# A minibinder against BCL2 like 15, one mutant at a time

## The starting design

The starting design was an 81-residue minibinder that laid two helices against a mostly helical surface of BCL2 like 15, from Sauria.

Target sequence: MESCRTFEEQTECVVKALLSGLLENEEISFRSLKADSAGRSLPAAASDASTFDPVVIASRLRVLGDLYNEDLEQPAQQLIAEVTKGKVEQFGATVDSLSKIWSTLNPGLGYERAFLAVSVKLFVYLAQKVPSVVSRLQLADIINGNRQVRGYIEAHGGWENLES

Starting binder sequence: SPKEEMKQRIIALLREAKAQAREILRKKRNGEADDDDIESQVKILTGTVRLIVRLYVKRMGEPDPEIDRLAQEIFDILAQA

In silico complex, binder last:
């Protein structure tokens, strides 16, 4: 059971929740139209949004990435080729570059939210297409090492208070 | 106008990309990076510039000759690397 007390630990929890959410897409289908008497296993406590809940936060970040509907397949495919060759630093560099593009095209977004959206969207894309590279990307380290993004999150009251 | 403001922001972004292209070329010519690093940087920046131009056209509905010319200048620099 990982601790989520420090900012860095919270970031790790959010990244782990992103990966777990991908694996749990199969469980979402059990809710599809099996809304009969088995539904009593859904407690209302899951509606407490004011606590640190990395699953909820990961979901918000995925939604944020999807709002801007930019086609990232071509840069993601180039990135796969580069990280497979061992150029893992290209993930962080690509995220930074694309974040500037997104914030330029969407002025109300800002660099920090663009960074979070792009990093999560690229990470999820790579995790779905080439799961073997995921451990090399070090998404949590990239977020934790970005002082501008970290300062933004902390100024908004931490991960649990970010809105998408 | 909002369209002209967006165009000027894209031009500024492309000017930053042009400076990056010149730096990549300088590093190659001075031997400050190995060929694999230079090739990787060229491929990524080329794709980035193409994406910028494509997203501009998607947002504005039409291409812009000044943006296309600037993008081509960047590609010409990168072709030298």
């Amino acid at each position: 059971m990982e601790s989520c007390r420090t900012f860095e630990e919270q970031t790790e929890c959010v990244v782990k929740a992103l990966l777990s959410g991908l694996l749990e897409n199969e469980e979402i289908s059990f809710r599809s139209l099996k809304a009969d008497s088995a539904g009593r296993s859904l407690p209302a406590a899951a509606s407490d949004a004011s606590t640190f809940d990395p699953v909820v936060i990961a979901s918000r970040l995925r939604v944020l990435g999807d709002l801007y509907n930019e086609d990232l397949e071509q840069p993601a495919q180039q990135l796969i080729a580069e990280v497979t060759k061992g150029k893992v630093e290209q993930f962080g560099a690509t995220v930074d570059s694309l974040s500037k593009i997104w914030s330029t095209l969407n002025p109300g977004l800002g660099y920090e939210r663009a960074f979070l959206a792009v990093s999560v969207k690229l990470f999820v894309y790579l995790a779905q297409k080439v799961p073997s590279v995921v451990s090399r990307l070090q998404l949590a380290d990239i977020i934790n090492g970005n002082r501008q993004v970290r300062g933004y999150i902390e100024a908004h009251g931490g991960w649990e208070n970010l809105e998408s | 106008s909002p369209k002209e403001e967006m165009k000027q922001r894209i031009i500024a972004l492309l000017r930053e990309a042009k400076a990056q292209a010149r730096e990549i070329l300088r590093k190659k010519r001075n031997g400050e990076a190995d060929d694999d690093d230079i090739e990787s940087q060229v491929k990524i920046l080329t794709g980035t510039v193409r994406l910028i131009v494509r997203l501009y056209v998607k947002r504005m509905g039409e291409p812009d000759p000044e943006i296309d010319r600037l993008a081509q200048e960047i590609f010409d620099i990168l072709a030298q690397a």

On binder helix 1, Met6, Arg9, Ile10 and Leu13 covered the target's Lys100, Ile101, Thr104 and Leu105. Helix 2 ran across the site, from a salt bridge between its Asp37 and target Lys87 to another between its Arg54 and target Asp71.

All structures and effects on binding were computed, and none was tested by experiment. Each mutant was made from and compared with the best design so far, called the parent, and every mutation was in the binder.

## p.Thr48His

Thr48, on binder helix 2, only grazed target Ile101. Here is what p.Thr48His did to this binder: it raised the predicted affinity.

His48 lay against target Thr94 and Ser97 and hydrogen-bonded to the serine. The ring probably bridged a gap that threonine was too short to fill. Elsewhere, salt bridges formed from binder Glu16 to target Lys100 and from binder Lys58 to target Asp71. This mutant became the parent.

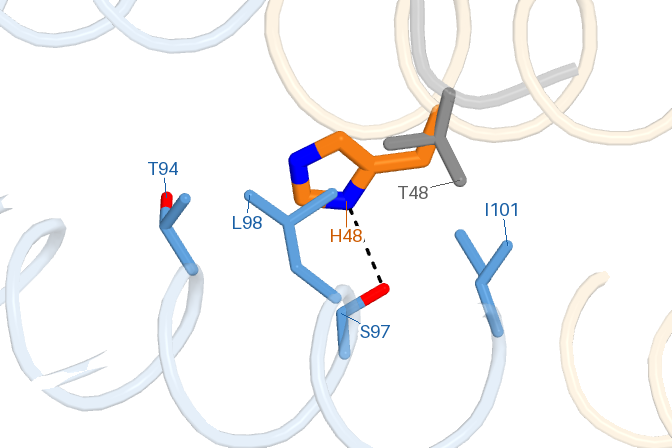
p.Thr48His, with the old side chain in gray, the new one in orange, and target Thr94, Ser97, Leu98 and Ile101 in blue. Here and below, any dashes link polar atoms that lie close in one sampled model; the text follows the consensus of the predictions, so the two can differ.

## p.Arg9Val and p.Arg59Glu

Binder Arg9 hydrogen-bonded to the backbone of target Ser103 and rested on Thr104, while binder Arg59 bonded to the backbone of target Leu105. In summary, the pair was a large predicted setback.

The binder could no longer be placed reliably, leaving no new contacts to interpret. Neither replacement side chain could donate those hydrogen bonds, but the blame could not be divided between them. The parent stayed.

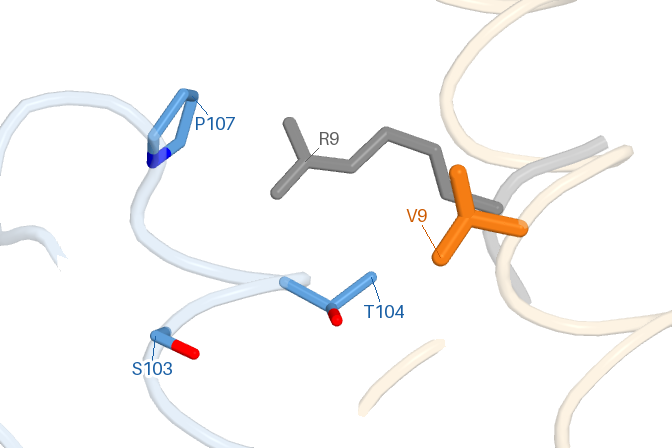
p.Arg9Val beside target Ser103, Thr104 and Pro107.

## p.Arg59Asp

This mutant changed only binder Arg59, the partner of the target's Leu105 backbone. When p.Arg59Asp was modeled, the complex was destabilized.

Asp59 found no lasting partner, and binder Glu16 lost its bridge to target Lys100. A carboxylate was probably ill suited to a site offering backbone carbonyls and the nearby target Glu70. Arg59 was retained.

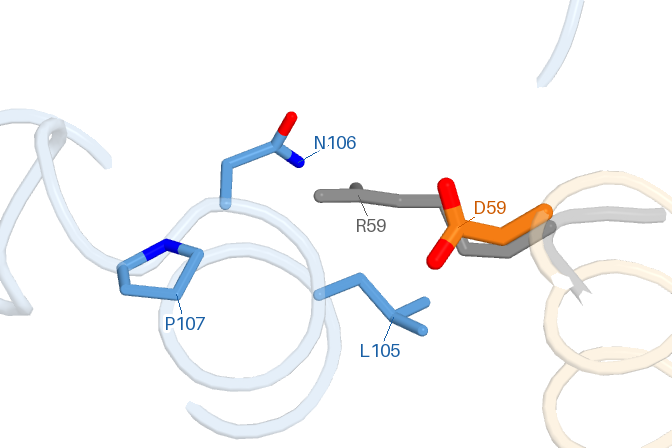
p.Arg59Asp beside target Leu105, Asn106 and Pro107.

## p.Lys58Leu

Binder Lys58 formed salt bridges with target Glu70 and Asp71. What p.Lys58Leu did was lower the predicted affinity.

Leu58 made no persistent contact, and a new bridge from binder Asp36 to target Lys85 did not compensate. The likely cost was the positive charge, since a hydrocarbon offers little to an acidic loop. The mutation was dropped.

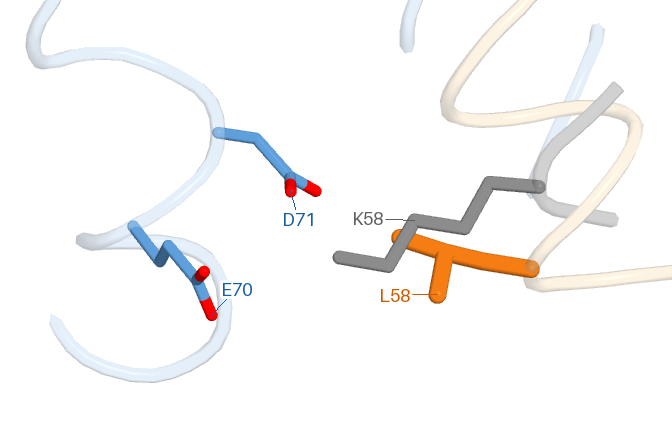
p.Lys58Leu beside target Glu70 and Asp71.

## p.Gly47His

Binder Gly47 lay just within reach of target Gln78. The modeled verdict on p.Gly47His was a setback.

His47 leaned on target Gln74 and hydrogen-bonded to it, but the backbone hydrogen bond from binder Lys43 to target Gln78 disappeared, as did binder Glu16's bridge. Making room for the ring may have cost more than the new bond supplied. Glycine stayed.

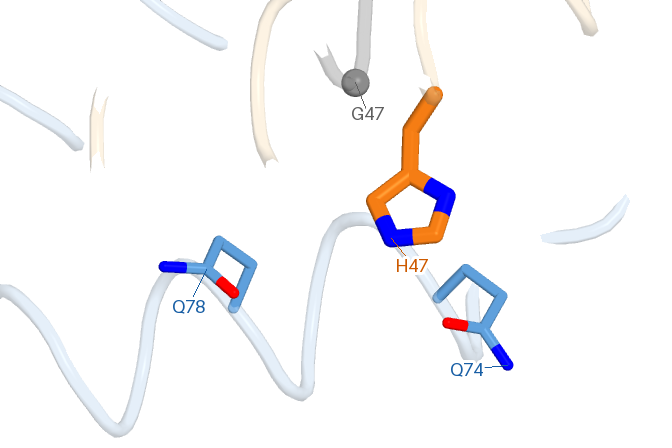
p.Gly47His beside target Gln74 and Gln78.

## p.Gln41Asn and p.Gly47His

Binder Gln41 and Gly47 brushed target Gln90 and Gln78, respectively. When both mutations were modeled, the complex was less stable than the parent's.

Asn41 still only skimmed target Gln90, and His47 now rested on target Gln78. Binder Leu13 and Glu16 both lost hold of target Lys100. Both His47 mutants had fared poorly, suggesting limited room there, although Asn41 may have contributed. Neither mutation was kept.

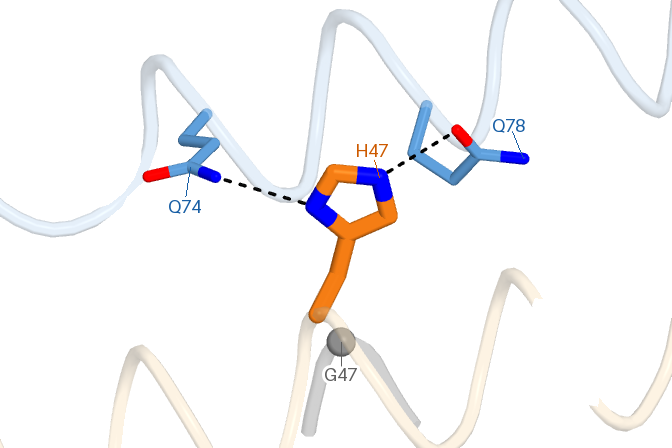
p.Gly47His in the double mutant, beside target Gln74 and Gln78.

## p.Arg9Tyr

Binder Arg9 met the end of a target helix, at Thr104 and the Ser103 backbone. Here is what p.Arg9Tyr did: it sharply lowered the predicted affinity.

No trustworthy arrangement of the complex emerged. Carbonyls exposed at a helix end suit a flexible, positive hydrogen-bond donor, a role that tyrosine, like valine, presumably could not fill. Arg9 remained.

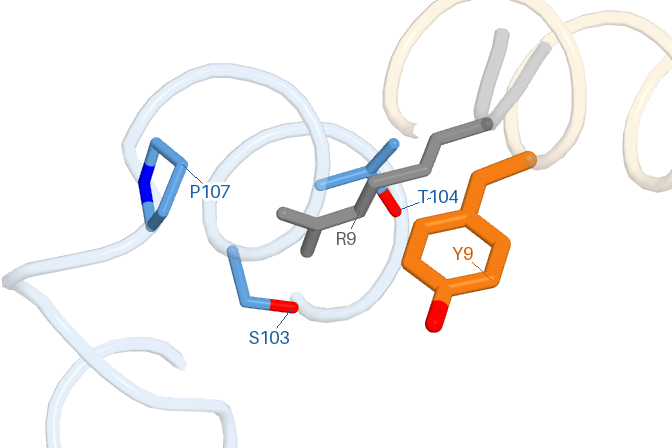
p.Arg9Tyr beside target Ser103, Thr104 and Pro107.

## p.Ile52Leu and p.Lys58Arg

Binder Ile52 sat against target Ile101, and binder Lys58 paired with target Glu70 and Asp71. Overall, the prediction was a neutral change.

Leu52 kept the contact with target Ile101, while Arg58 bridged to target Asp71 alone. Each swap preserved its side chain's chemical character, which probably explained the result, though opposing effects could have canceled. The parent stood.

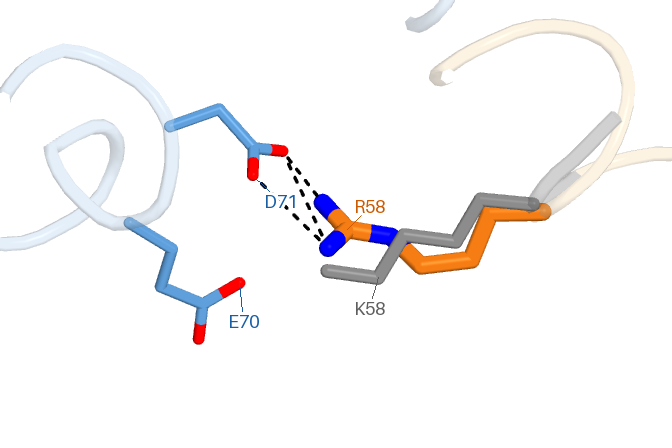
p.Lys58Arg beside target Glu70 and Asp71.

## p.Lys43Arg and p.Lys58Tyr

Binder Lys43 made a backbone hydrogen bond to target Gln78 and sat near the similarly charged target Lys85; binder Lys58 engaged target Glu70 and Asp71. When this pair was modeled, the complex was greatly destabilized.

Arg43 reproduced the old contacts, but Tyr58 had no stable partner, and binder His48 lost its hydrogen bond to target Ser97. Removing the charge at position 58 was a plausible cause, as with leucine, but a contribution from Arg43 could not be excluded. Both were discarded.

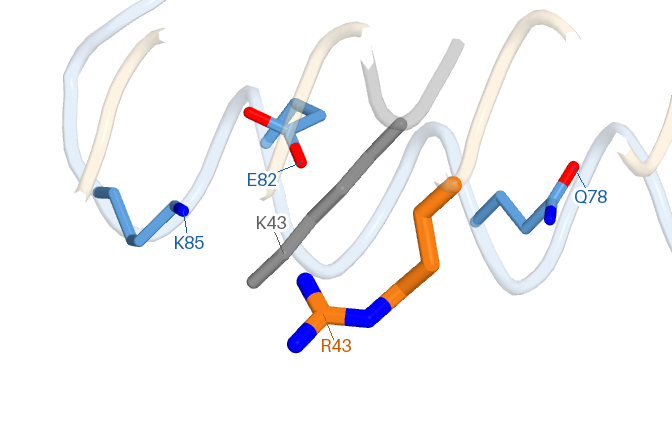
p.Lys43Arg beside target Gln78, Glu82 and Lys85.

## p.Ser40Lys

Binder Ser40 hydrogen-bonded to target Glu82. The effect of p.Ser40Lys was a steep fall in predicted affinity.

The binder's placement became too uncertain to assign contacts. Although lysine can pair with glutamate, target Lys85 and Lys87 also bordered this spot, so a long, positive side chain may have met both crowding and repulsion. Serine was kept.

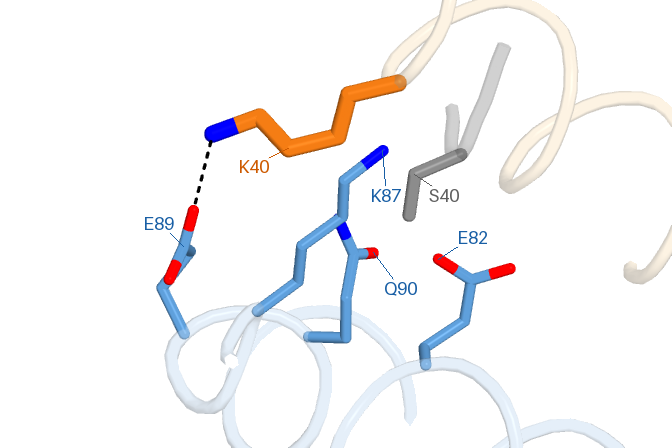
p.Ser40Lys beside target Glu82, Lys87, Glu89 and Gln90.

## p.Leu13Lys and p.Glu16Phe

Binder Leu13 nestled among target Lys100, Ile101 and Thr104, and binder Glu16 bridged to that same lysine. Taken together, the mutations were a predicted setback.

Lys13 engaged only target Thr104, to which it hydrogen-bonded, and Phe16 held no consistent contact. Losing either the nonpolar cover on target Ile101 or the charge pairing could have mattered, and this mutant could not separate the two. The parent was unchanged.

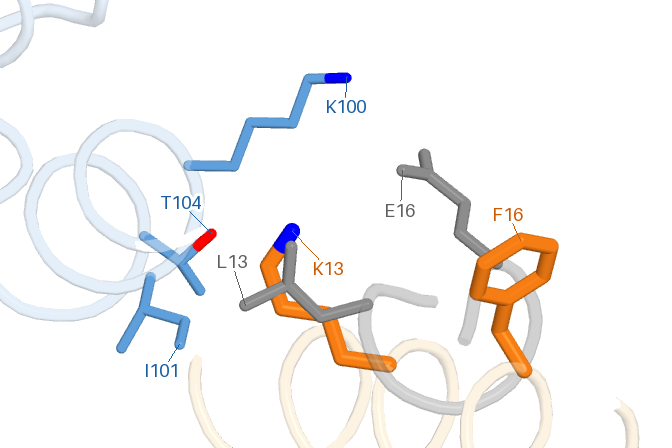
p.Leu13Lys and p.Glu16Phe beside target Lys100, Ile101 and Thr104.

## p.Ile10Val and p.Ile52Leu

Binder Ile10 rested on target Thr104 and Leu105, and binder Ile52 on target Ile101. When the two mutations were modeled, the complex was stabilized.

Val10 kept only faint contacts, whereas Leu52 reached both Ile101 and Leu105 of the target. Since Leu52 had brought no gain alongside Arg58, the benefit may have come from Val10 or from the two fitting together. Binder Glu16's bridge vanished here too, so its loss was a doubtful explanation for earlier setbacks. Both mutations joined His48 in the new parent.

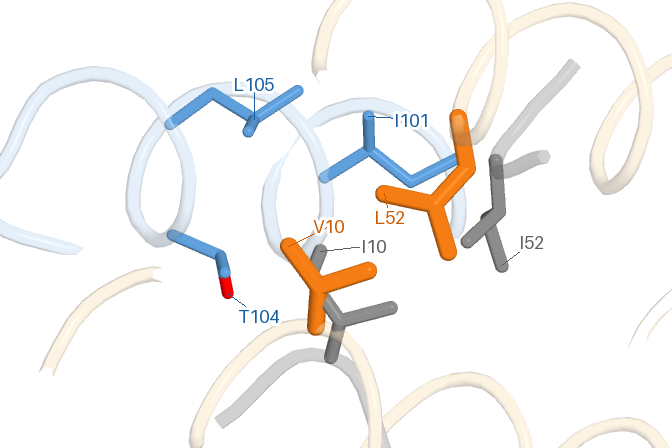
p.Ile10Val and p.Ile52Leu beside target Ile101, Thr104 and Leu105.

## p.Asp64Asn

Asp64 lay in a binder loop, without regular contact with the target. As for what p.Asp64Asn did, it left the predicted affinity about the same.

Asn64 was equally unengaged, probably too far from the target for the charge to matter. It was not carried forward.

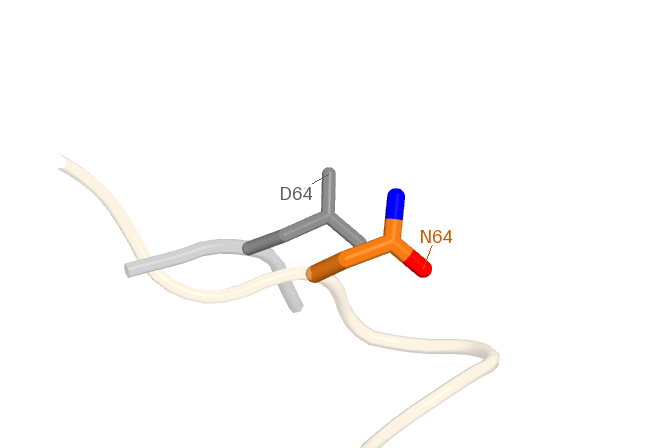
p.Asp64Asn, with no target residue near enough to be drawn.

## p.Ser40Asn

In this parent, binder Ser40 hydrogen-bonded to target Glu82 and touched target Lys87. In short, p.Ser40Asn was predicted to be neutral.

Asn40 preserved the hydrogen bond and lay against target Glu82. Unlike lysine, a compact, uncharged donor could apparently do serine's job. The parent kept Ser40.

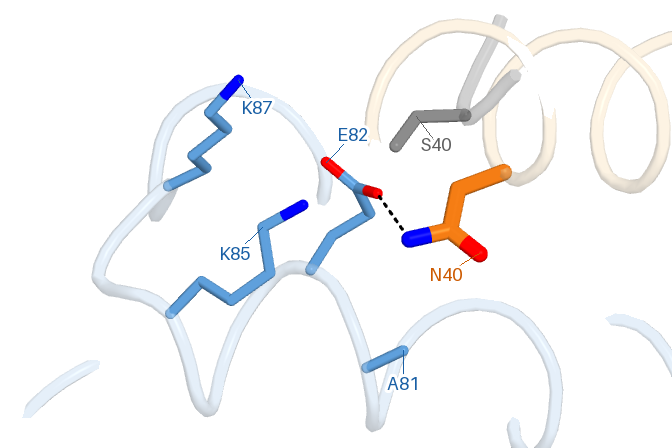
p.Ser40Asn beside target Ala81, Glu82, Lys85 and Lys87.

## p.Leu52Trp

Binder Leu52 spanned target Ile101 and Leu105. When p.Leu52Trp was modeled, the stability of the complex was essentially unaffected.

Trp52 contacted target Ile101 and Ser97, hydrogen-bonding to the latter. However, binder His48 parted from target Leu98, and binder Leu55 from target Leu105. The larger ring seemed to trade some contacts for others, and leucine stayed.

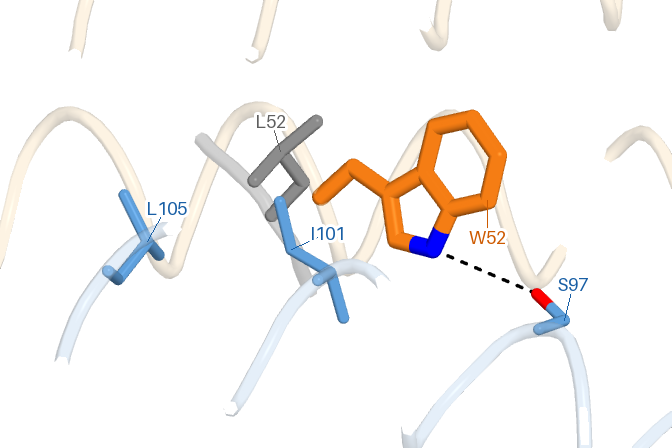
p.Leu52Trp beside target Ser97, Ile101 and Leu105.

## p.Arg59His

Binder Arg59 now hydrogen-bonded to the target's Asn106 as well as its Leu105 backbone. Here is what p.Arg59His did: it kept the expected affinity roughly unchanged.

His59 lost both bonds and merely brushed target Leu105, while binder Glu16 regained its bridge. Those bonds thus appeared dispensable, suggesting that aspartate's earlier penalty owed more to its negative charge. The parent was retained.

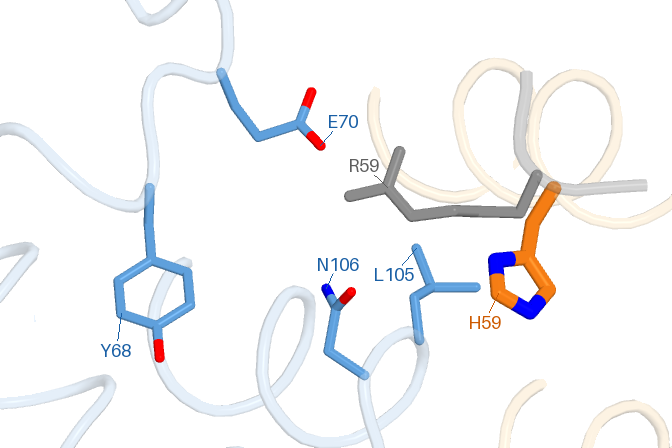
p.Arg59His beside target Tyr68, Glu70, Leu105 and Asn106.

## p.Ala17Phe

Ala17, on binder helix 1, had no sustained contact with the target. The computed verdict on p.Ala17Phe was an improvement.

Phe17 settled against target Ser97 and Ile101, probably covering surface that alanine could not reach. Binder Glu16 recovered its bridge, and binder Arg9 and Ser40 gained hydrogen bonds to the target's Thr104 backbone and Gln90, respectively. The mutation was kept.

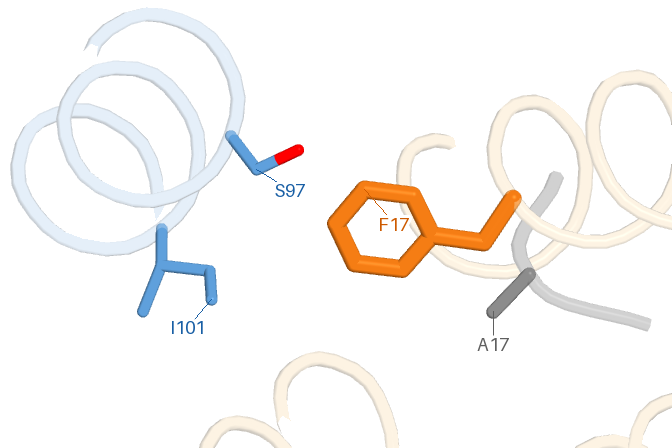
p.Ala17Phe beside target Ser97 and Ile101.

## The final design and what the predictions favored

The best design overall combined p.Ile10Val, p.Ala17Phe, p.Thr48His and p.Ile52Leu. It was predicted to bind far better than the start, and its interface was modeled with confidence.

Final binder sequence: SPKEEMKQRVIALLREFKAQAREILRKKRNGEADDDDIESQVKILTGHVRLLVRLYVKRMGEPDPEIDRLAQEIFDILAQA

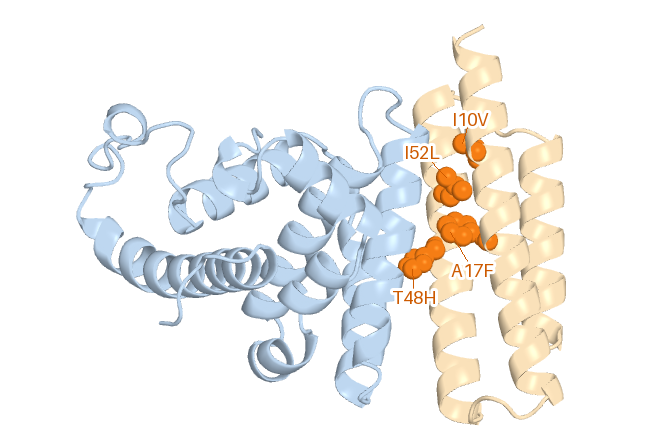
The whole final complex, with the target in pale blue, the binder in pale orange and side chains that differ from the start as orange spheres.

The predictions favored close coverage of the target helix running from Thr94 to Leu105. On the binder, that meant a hydrogen-bonding histidine at 48, an aromatic ring at 17, and nonpolar side chains at 10, 13 and 52. Val10 and Leu52 helped as a pair, while tryptophan at 52 added nothing.

Around that patch, they favored arginine at binder position 9 for the target's helix end, a positive charge at 58 for its acidic loop, and a compact, neutral donor at 40 for its Glu82. Binder position 59 accepted arginine or histidine.

They disfavored replacing binder Arg9, placing lysine at 40 or an acid at 59, removing the charge at 58, enlarging Gly47 to histidine, and combining Lys13 with Phe16. Added bulk helped where a short side chain had left the Ser97 and Ile101 surface of the target within reach, but a new contact alone did not guarantee better predicted binding.